# Minibinder mutations against 7,8-dihydroneopterin aldolase

The target was 7,8-dihydroneopterin aldolase from Actinomycetota.

Target sequence: MIVEVHGLELFGRHGVGDDERRDGQTFLVDVTLDIAEPKEDEIEATIDYRSVRDIVRSINDSESYQLLETFAAKIADALNTELRVQRVRVSVRKPGIAWAEWTGVTCERP

Starting binder sequence: NNPTLRQIPRALRKYDRRINQLKEEFESEPGSERNIAIYALRREVRAFQGEVARKAMAEDYDLEELQRQFYELAGKYEALLELAA

This is the structural model for those sequences.
Amino acid sequence: MIVEVHGLELFGRHGVGDDERRDGQTFLVDVTLDIAEPKEDEIEATIDYRSVRDIVRSINDSESYQLLETFAAKIADALNTELRVQRVRVSVRKPGIAWAEWTGVTCERP
Amino acid sequence: NNPTLRQIPRALRKYDRRINQLKEEFESEPGSERNIAIYALRREVRAFQGEVARKAMAEDYDLEELQRQFYELAGKYEALLELAA
């Protein structure tokens, strides 16, 4: 069973440049979770999308990273550990650049 | 889930991208009136992006006030485009 949160908008202080980290910018996060199919029609049998949102927000707000790769990996590690899913894929997009619509990284766990 | 609240972030991303293009285009003119205005509006747009994101996450917002702030910022954006023309 695939659970998705697509286009989660964050305001974060990540980047190599000092002014990027001081001023902040928008990031877009996509999360894909591979879970066992729920055996019961109950919220406890699946992943709550709000839990995904809150974990991603916590990683975004707790530290300032220079590399998107590090930021994506921290999100993926936290989701993989806290949600106990079979697989996590995290994509982080940085849209506030002049020469492309966005740049980004994708990280999977395991 | 608020469709109008989603429209403001999309518009702000367009503004941020265009302002960054202008920043690169005029980087050879440090200290010019145009370059100063580009940097000032870039900070305002990013500050408002942060405010909108924080308020949307907390579900604690007055949509009409955010719209009014957005339209004020949009006016500054249009003025910047004219200055940079």
């Amino acid at each position: 069973m695939i659970v998705e949160v697509h286009g989660l908008e964050l305001f974060g202080r990540h980047g190599v440049g000092d002014d990027e980290r001081r001023d902040g910018q928008t990031f877009l996060v996509d999360v894909t979770l591979d879970i066992a199919e729920p055996k019961e029609d109950e919220i406890e049998a699946t992943i709550d999308y709000r839990s995904v949102r809150d974990i991603v927000r916590s990683i975004n707000d707790s530290e300032s990273y220079q590399l998107l790769e590090t930021f994506a990996a921290k999100i993926a590690d936290a989701l993989n550990t806290e949600l106990r899913v079979q697989r996590v894929r995290v994509s982080v997009r940085k849209p506030g650049i002049a020469w492309a619509e966005w740049t980004g990284v994708t990280c999977e766990r395991p | 889930n608020n469709p109008t609240l989603r429209q403001i972030p999309r518009a702000l991303r367009k503004y941020d991208r265009r302002i960054n293009q202008l920043k690169e285009e005029f980087e050879s003119e440090p200290g010019s009136e145009r370059n100063i205005a580009i940097y000032a509006l870039r900070r305002e747009v990013r500050a408002f992006q942060g405010e909108v994101a924080r308020k949307a996450m907390a579900e604690d917002y007055d949509l009409e006030e955010l719209q009014r702030q957005f339209y004020e910022l949009a006016g500054k954006y249009e003025a910047l485009l004219e200055l940079a023309a």

Every structure and effect reported here was computed, and none was measured.

## Helices 1 and 2 along the target's strands

Trial 1, R46Y+E59Y, was predicted to make the binder far worse at holding the target. In helix 2, Arg46 had hydrogen-bonded to the backbone of target Gly24, while Glu59, in a binder loop, had no stable partner. The variant could not be placed reliably, so neither tyrosine's effect could be traced.

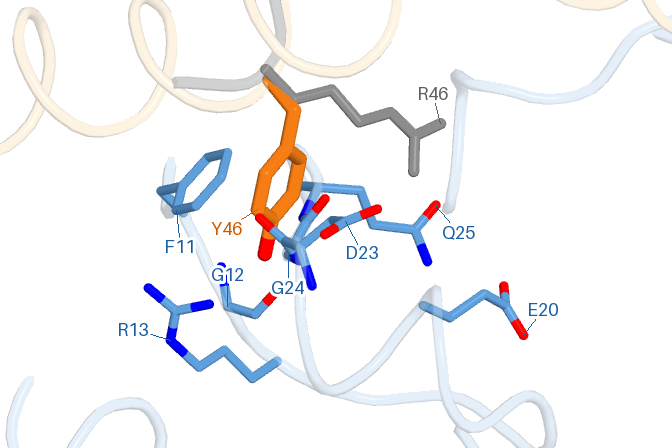
R46Y, overlaid on the earlier design's pose near target Phe11, Asp23, Gly24 and Gln25, with the old side chain gray, the new one orange and target residues blue. Throughout, dashed lines are the polar contacts of just the one model drawn; a bond that most other predictions lack is treated as absent in the text.

In trial 2, with R13F+E24V, modelled engagement of the target waned. In helix 1, Arg13 had formed a salt bridge with target Glu9 and lain against Thr26, and Glu24 had touched target Ala98. The new pose was uncertain, but phenylalanine cannot form that salt bridge, which may have contributed.

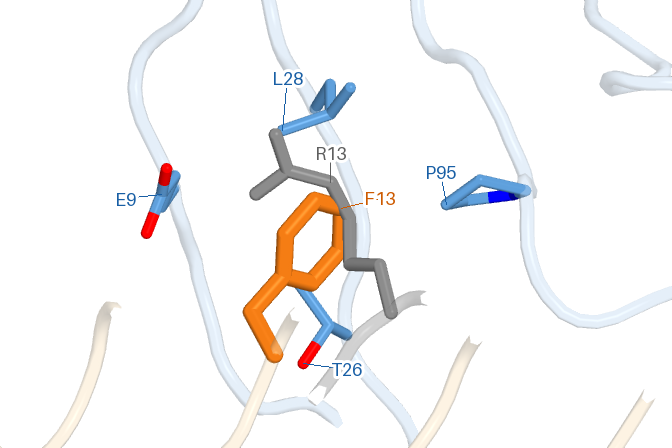
R13F beside target Glu9, Thr26, Leu28 and Pro95.

Trial 3 placed Q49R in the baseline and shifted predicted binding sharply for the worse. Gln49, in helix 2, had rested on target Phe11 and hydrogen-bonded to Thr26. No dependable pose emerged, suggesting that a longer, charged side chain did not suit the site of this neutral amide.

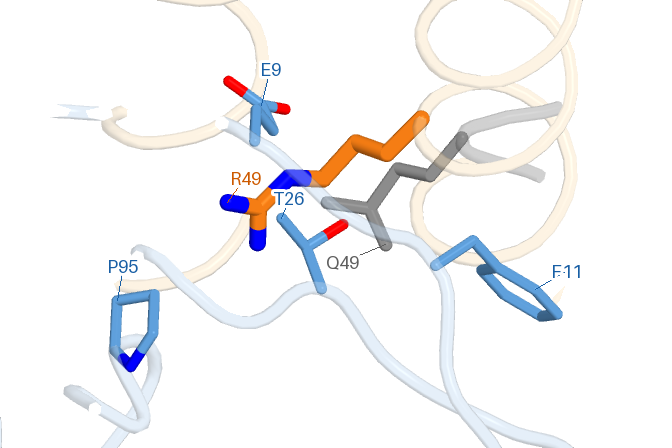
Q49R beside target Glu9, Phe11, Thr26 and Pro95.

According to the prediction, Q21R+M57R in trial 4 left the binder about as good at holding the target. Arg21 touched target Ala98, as the glutamine had. At the end of helix 2, the new arginine kept methionine's contact with target Arg57 and added a salt bridge to Asp61, a gain perhaps cancelled by repulsion between the two arginines.

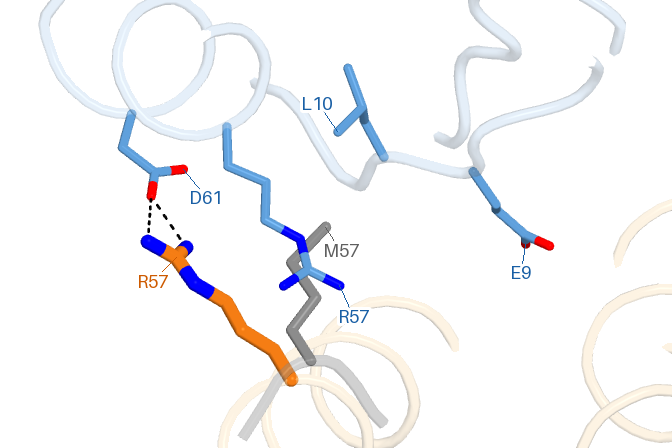
M57R near target Leu10, Arg57 and Asp61.

In trial 5, with P9M, computed engagement intensified greatly, and the variant became the baseline. Pro9, in helix 1, had only grazed target Glu9, whereas methionine packed against it. Elsewhere, binder Arg46 reached target Gln25, Met57 reached Leu8, and Glu59 formed a salt bridge with Arg50. A longer side chain, perhaps helped by the removal of a helix-disrupting proline, seemed to seat the whole binder better.

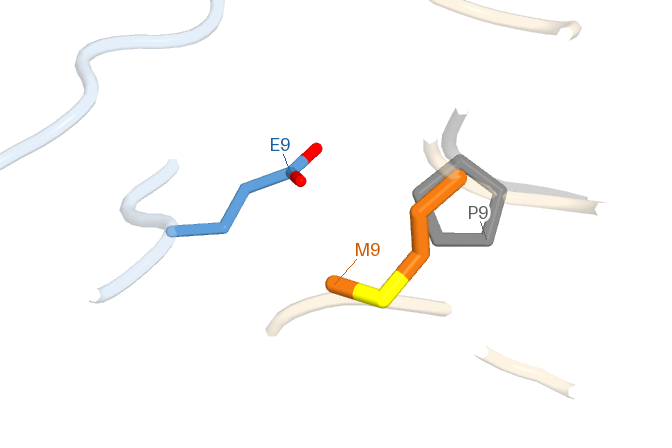
P9M beside target Glu9.

## Around target Phe11 and Asp23

Trial 6, R13L+G50M, moved predicted binding steeply in the unfavorable direction. Leu13 still touched target Thr26 and Pro95 but lost arginine's salt bridge to Glu9 and its contact with Leu28. In helix 2, Met50 packed against target Phe11, which glycine had only brushed, while binder Arg46 lost Gln25. Either the missing charge or the added bulk could have been responsible.

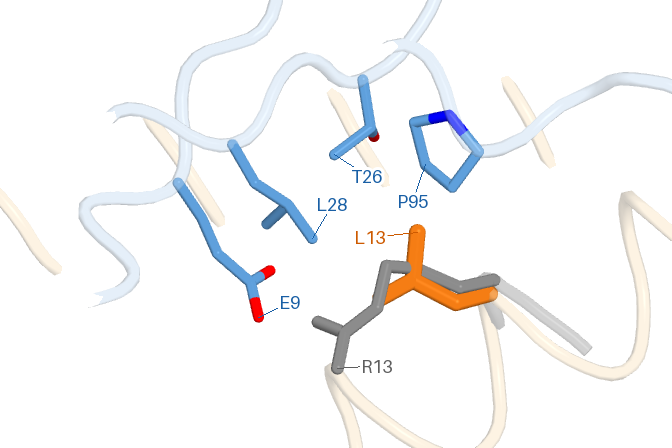
R13L beside target Glu9, Thr26, Leu28 and Pro95.

In trial 7, K23R+R46K+A84V improved the binder's predicted hold, and all three mutations were kept. Arg23, in helix 1, formed a salt bridge with target Asp19, which lysine had scarcely reached. Lys46 retained the contacts with target Phe11 and the Gly24 backbone, and lay against Asp23 instead of Gln25. Position 84, in helix 3, had no lasting contact before or after. Positive charge plausibly suited this acidic patch, though no mutation was tested alone.

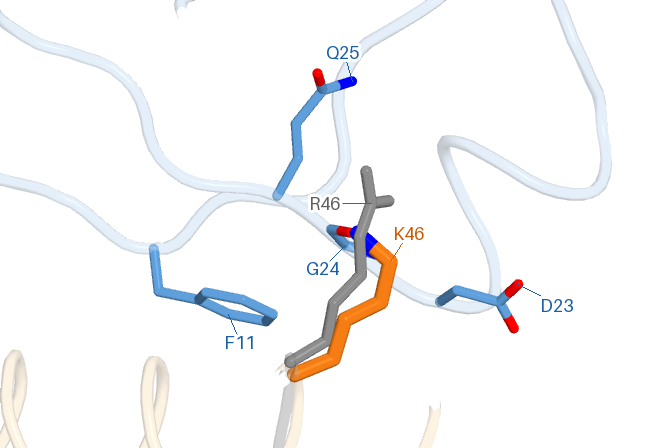
R46K among target Phe11, Asp23, Gly24 and Gln25.

In trial 8, with R34K, modelled engagement persisted essentially unchanged, and the baseline stood. Neither side chain at this helix 2 position engaged the target, and the swap preserved the charge.

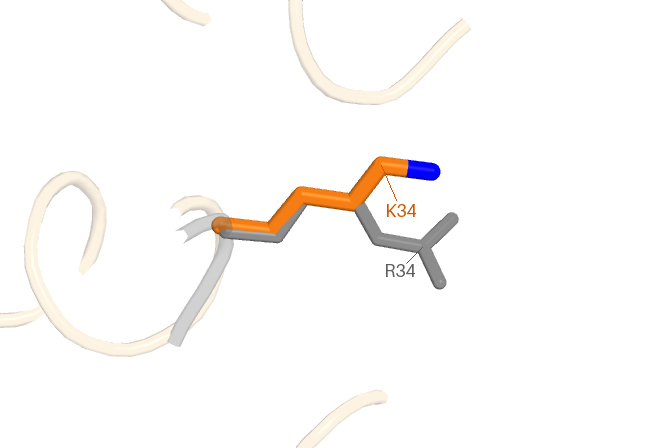
R34K, with no target residue near enough to draw.

Trial 9, A53W+E59Q, weakened predicted binding severely. Ala53, in helix 2, had sat just within reach of target Glu9, Leu10 and Phe11, and binder Glu59 had paired with Arg53. The variant's pose was unreliable. Tryptophan may have been too large for the gap, and glutamine lacked the charge for a salt bridge.

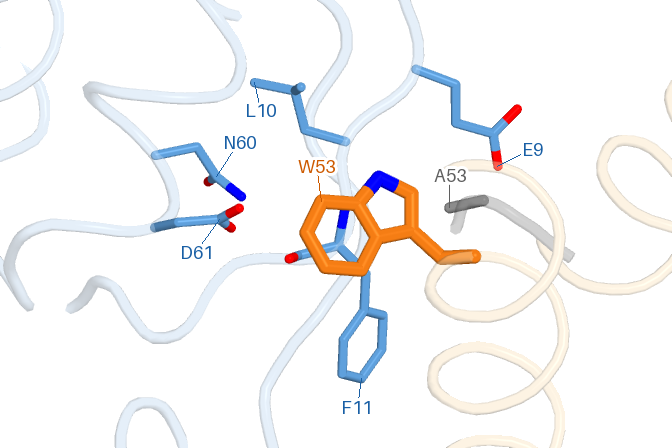
A53W near target Glu9, Leu10, Phe11 and Asp61.

The prediction for trial 10, K46R+E59Y, was a much poorer hold on the target. Arg46 kept target Phe11 and Gly24 but moved from Asp23 back to Gln25. Tyr59 lost glutamate's salt bridge to target Arg53 and found no replacement, although binder Met57 now touched that arginine. Since earlier baselines had accommodated Arg46, the lost acid was the likelier cause, but this was not isolated.

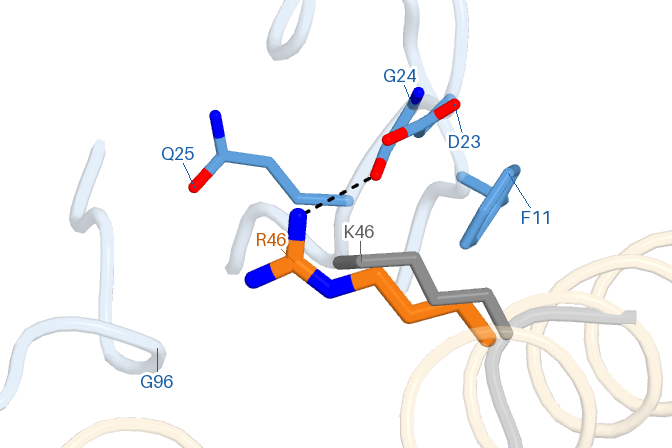
K46R among target Phe11, Asp23, Gly24 and Gln25.

In trial 11, with E27K+Y39K, computed engagement strengthened, giving a new baseline. Neither binder position, 27 in a loop or 39 in helix 2, contacted the target consistently before or after. Binder Arg42 did gain packing against target Asp23. The added positive charge might have favored the nearby acidic surface, but direct contacts did not explain the gain.

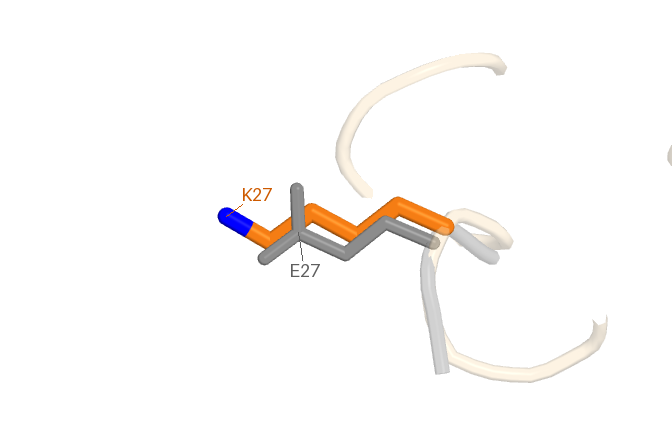
E27K, with no target residue within drawing range.

Trial 12, R23Y, left predicted binding about where it was and was not kept. Binder residue 23 lost its salt bridge to target Asp19, and Arg42 no longer packed against Asp23. Both contacts therefore appeared dispensable in this setting.

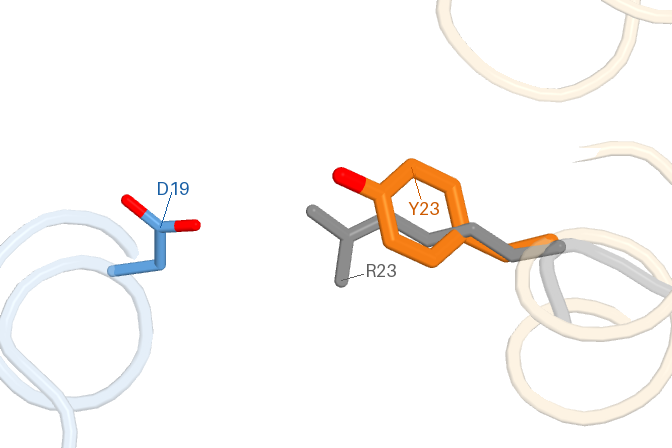
R23Y near target Asp19.

## The target's arginine-rich helix and Pro95 loop

In trial 13, D16A+R42A+M57Q was predicted to loosen the binder's hold greatly. Ala16, in helix 1, lost aspartate's faint contact with target Gly96, and Ala42 lost arginine's salt bridge and packing with Asp23. Gln57 still touched target Arg57 and hydrogen-bonded to Asp61, but gave up methionine's packing against Leu8 and Leu10 and a backbone hydrogen bond to Arg53. Binder Gln21, Arg23 and Lys46 also shed contacts. The lost hydrophobic packing was one possible cause among several.

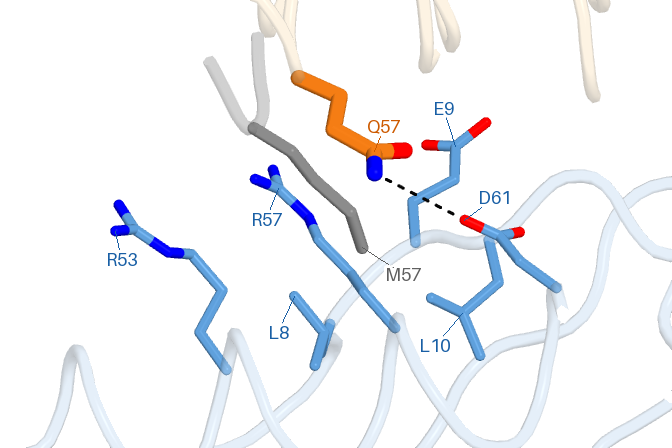
M57Q among target Leu8, Leu10, Arg53, Arg57 and Asp61.

In trial 14, with Q21Y+M57E, modelled engagement fell steeply. Tyr21 only skimmed target Ala98, losing glutamine's hydrogen bond to its backbone. Glu57 stayed against target Arg57 but left both leucines and brought a negative charge near Asp61. Binder Arg13 gained packing against Glu9, while Arg42 and Lys46 lost theirs against Asp23 and Phe11. Polar residues at 57 seemed costly once methionine had reached the leucines, which it had not done when arginine was tolerated there. Tyr21 could also have been responsible.

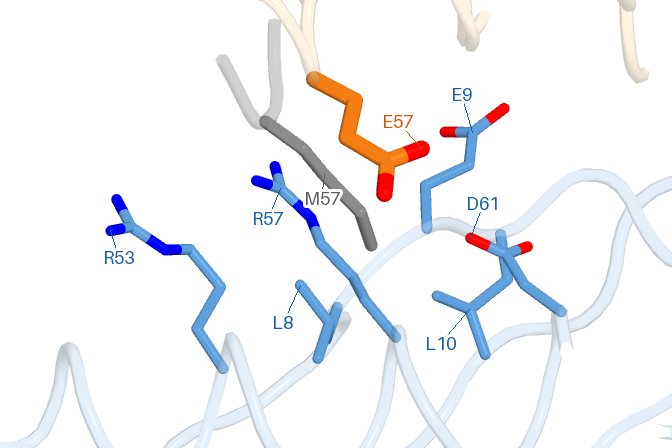
M57E among target Leu8, Leu10, Arg53, Arg57 and Asp61.

Trial 15, M9Y+D16W+E59D, shifted predicted binding far to the unfavorable side. Binder Met9 had packed against target Glu9, Asp16 had grazed Gly96, and Glu59 had bridged Arg50 and Arg53. With no trustworthy pose, crowding by the aromatic rings and the shorter reach of aspartate both remained possible explanations.

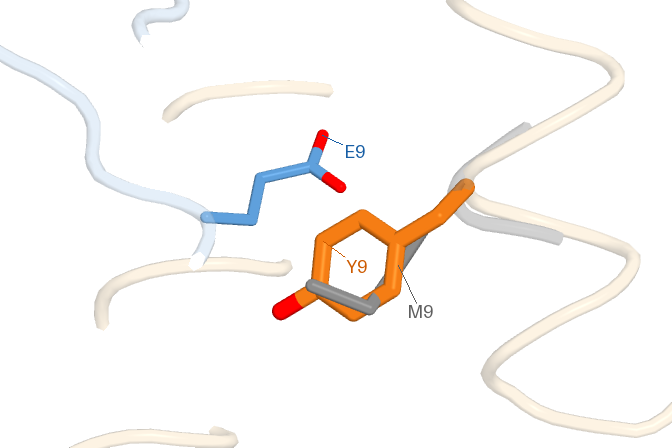
M9Y beside target Glu9.

In trial 16, R17K+A58D gave a better predicted hold and became the baseline. In helix 1, Arg17 had hydrogen-bonded to the backbone of target Pro95 and Glu101 and packed against the latter. Lysine traded that packing for further backbone bonds to Ile97 and Ala100, its compact ammonium group apparently fitting among the loop's carbonyls. In helix 2, Asp58 formed a salt bridge with target Arg57, which alanine had hardly touched, and binder Met57 gained packing against Arg53. Either mutation could have supplied the benefit.

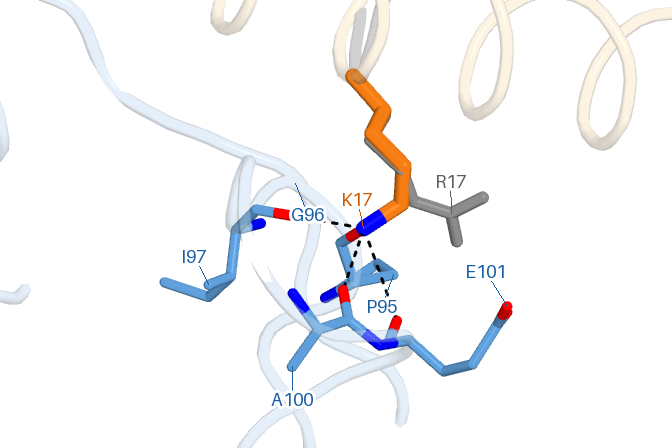
R17K beside target Pro95, Ile97, Ala100 and Glu101.

In trial 17, with K17P, computed engagement declined. Proline touched target Gly96 but lost all of lysine's hydrogen bonds to the loop. Binder Arg13 also lost Pro95, and Gln21 lost Ala98. Proline cannot donate hydrogen bonds and may also have distorted helix 1.

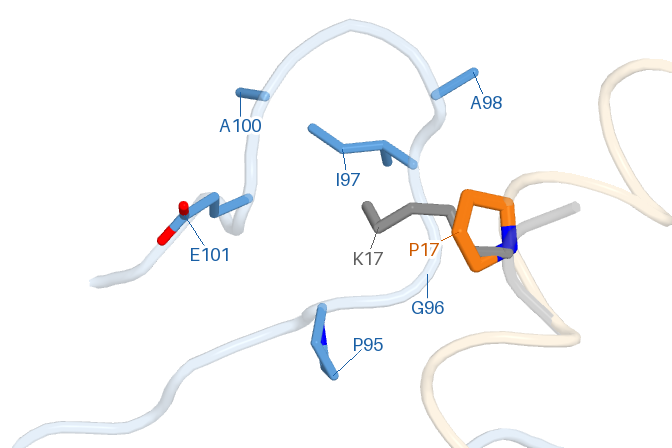
K17P beside target Pro95, Gly96, Ala98 and Glu101.

## What the target wants from a binder

The best design came from trial 16 and carried P9M+R17K+K23R+E27K+Y39K+R46K+A58D+A84V. Its interface was modelled with confidence, and it was predicted to bind far better than the starting design.

Final binder sequence: NNPTLRQIMRALRKYDKRINQLREEFKSEPGSERNIAIKALRREVKAFQGEVARKAMDEDYDLEELQRQFYELAGKYEALLELVA

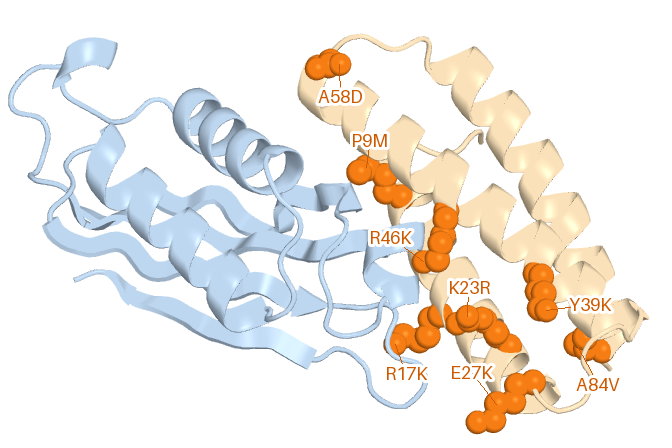
The final complex, with the target pale blue, the binder pale orange and side chains that differ from the start as orange spheres.

On helix 1, the predictions favored methionine at 9 against target Glu9, the only gain traced to a single mutation, and arginine at 13 to pair with the same glutamate. The target's Pro95 loop suited hydrogen-bond donors, supplied by binder Lys17, Asn20 and Gln21.

On helix 2, they favored basic residues at 42 and 46 near target Asp23, glutamine at 49 against Phe11 and Thr26, and methionine at 57 against Leu8 and Leu10. Binder Asp58 and Glu59 complemented target Arg50, Arg53 and Arg57. Binder positions 23 and 34 tolerated the swaps tried.

The clearest predicted penalties came from arginine at 49 and proline at 17. Hydrophobic residues at 13, bulky ones at 50 or 53, glutamine or glutamate at 57, and every replacement of Glu59 also appeared in poorer designs. These always came with other mutations, so the case for avoiding them was less certain.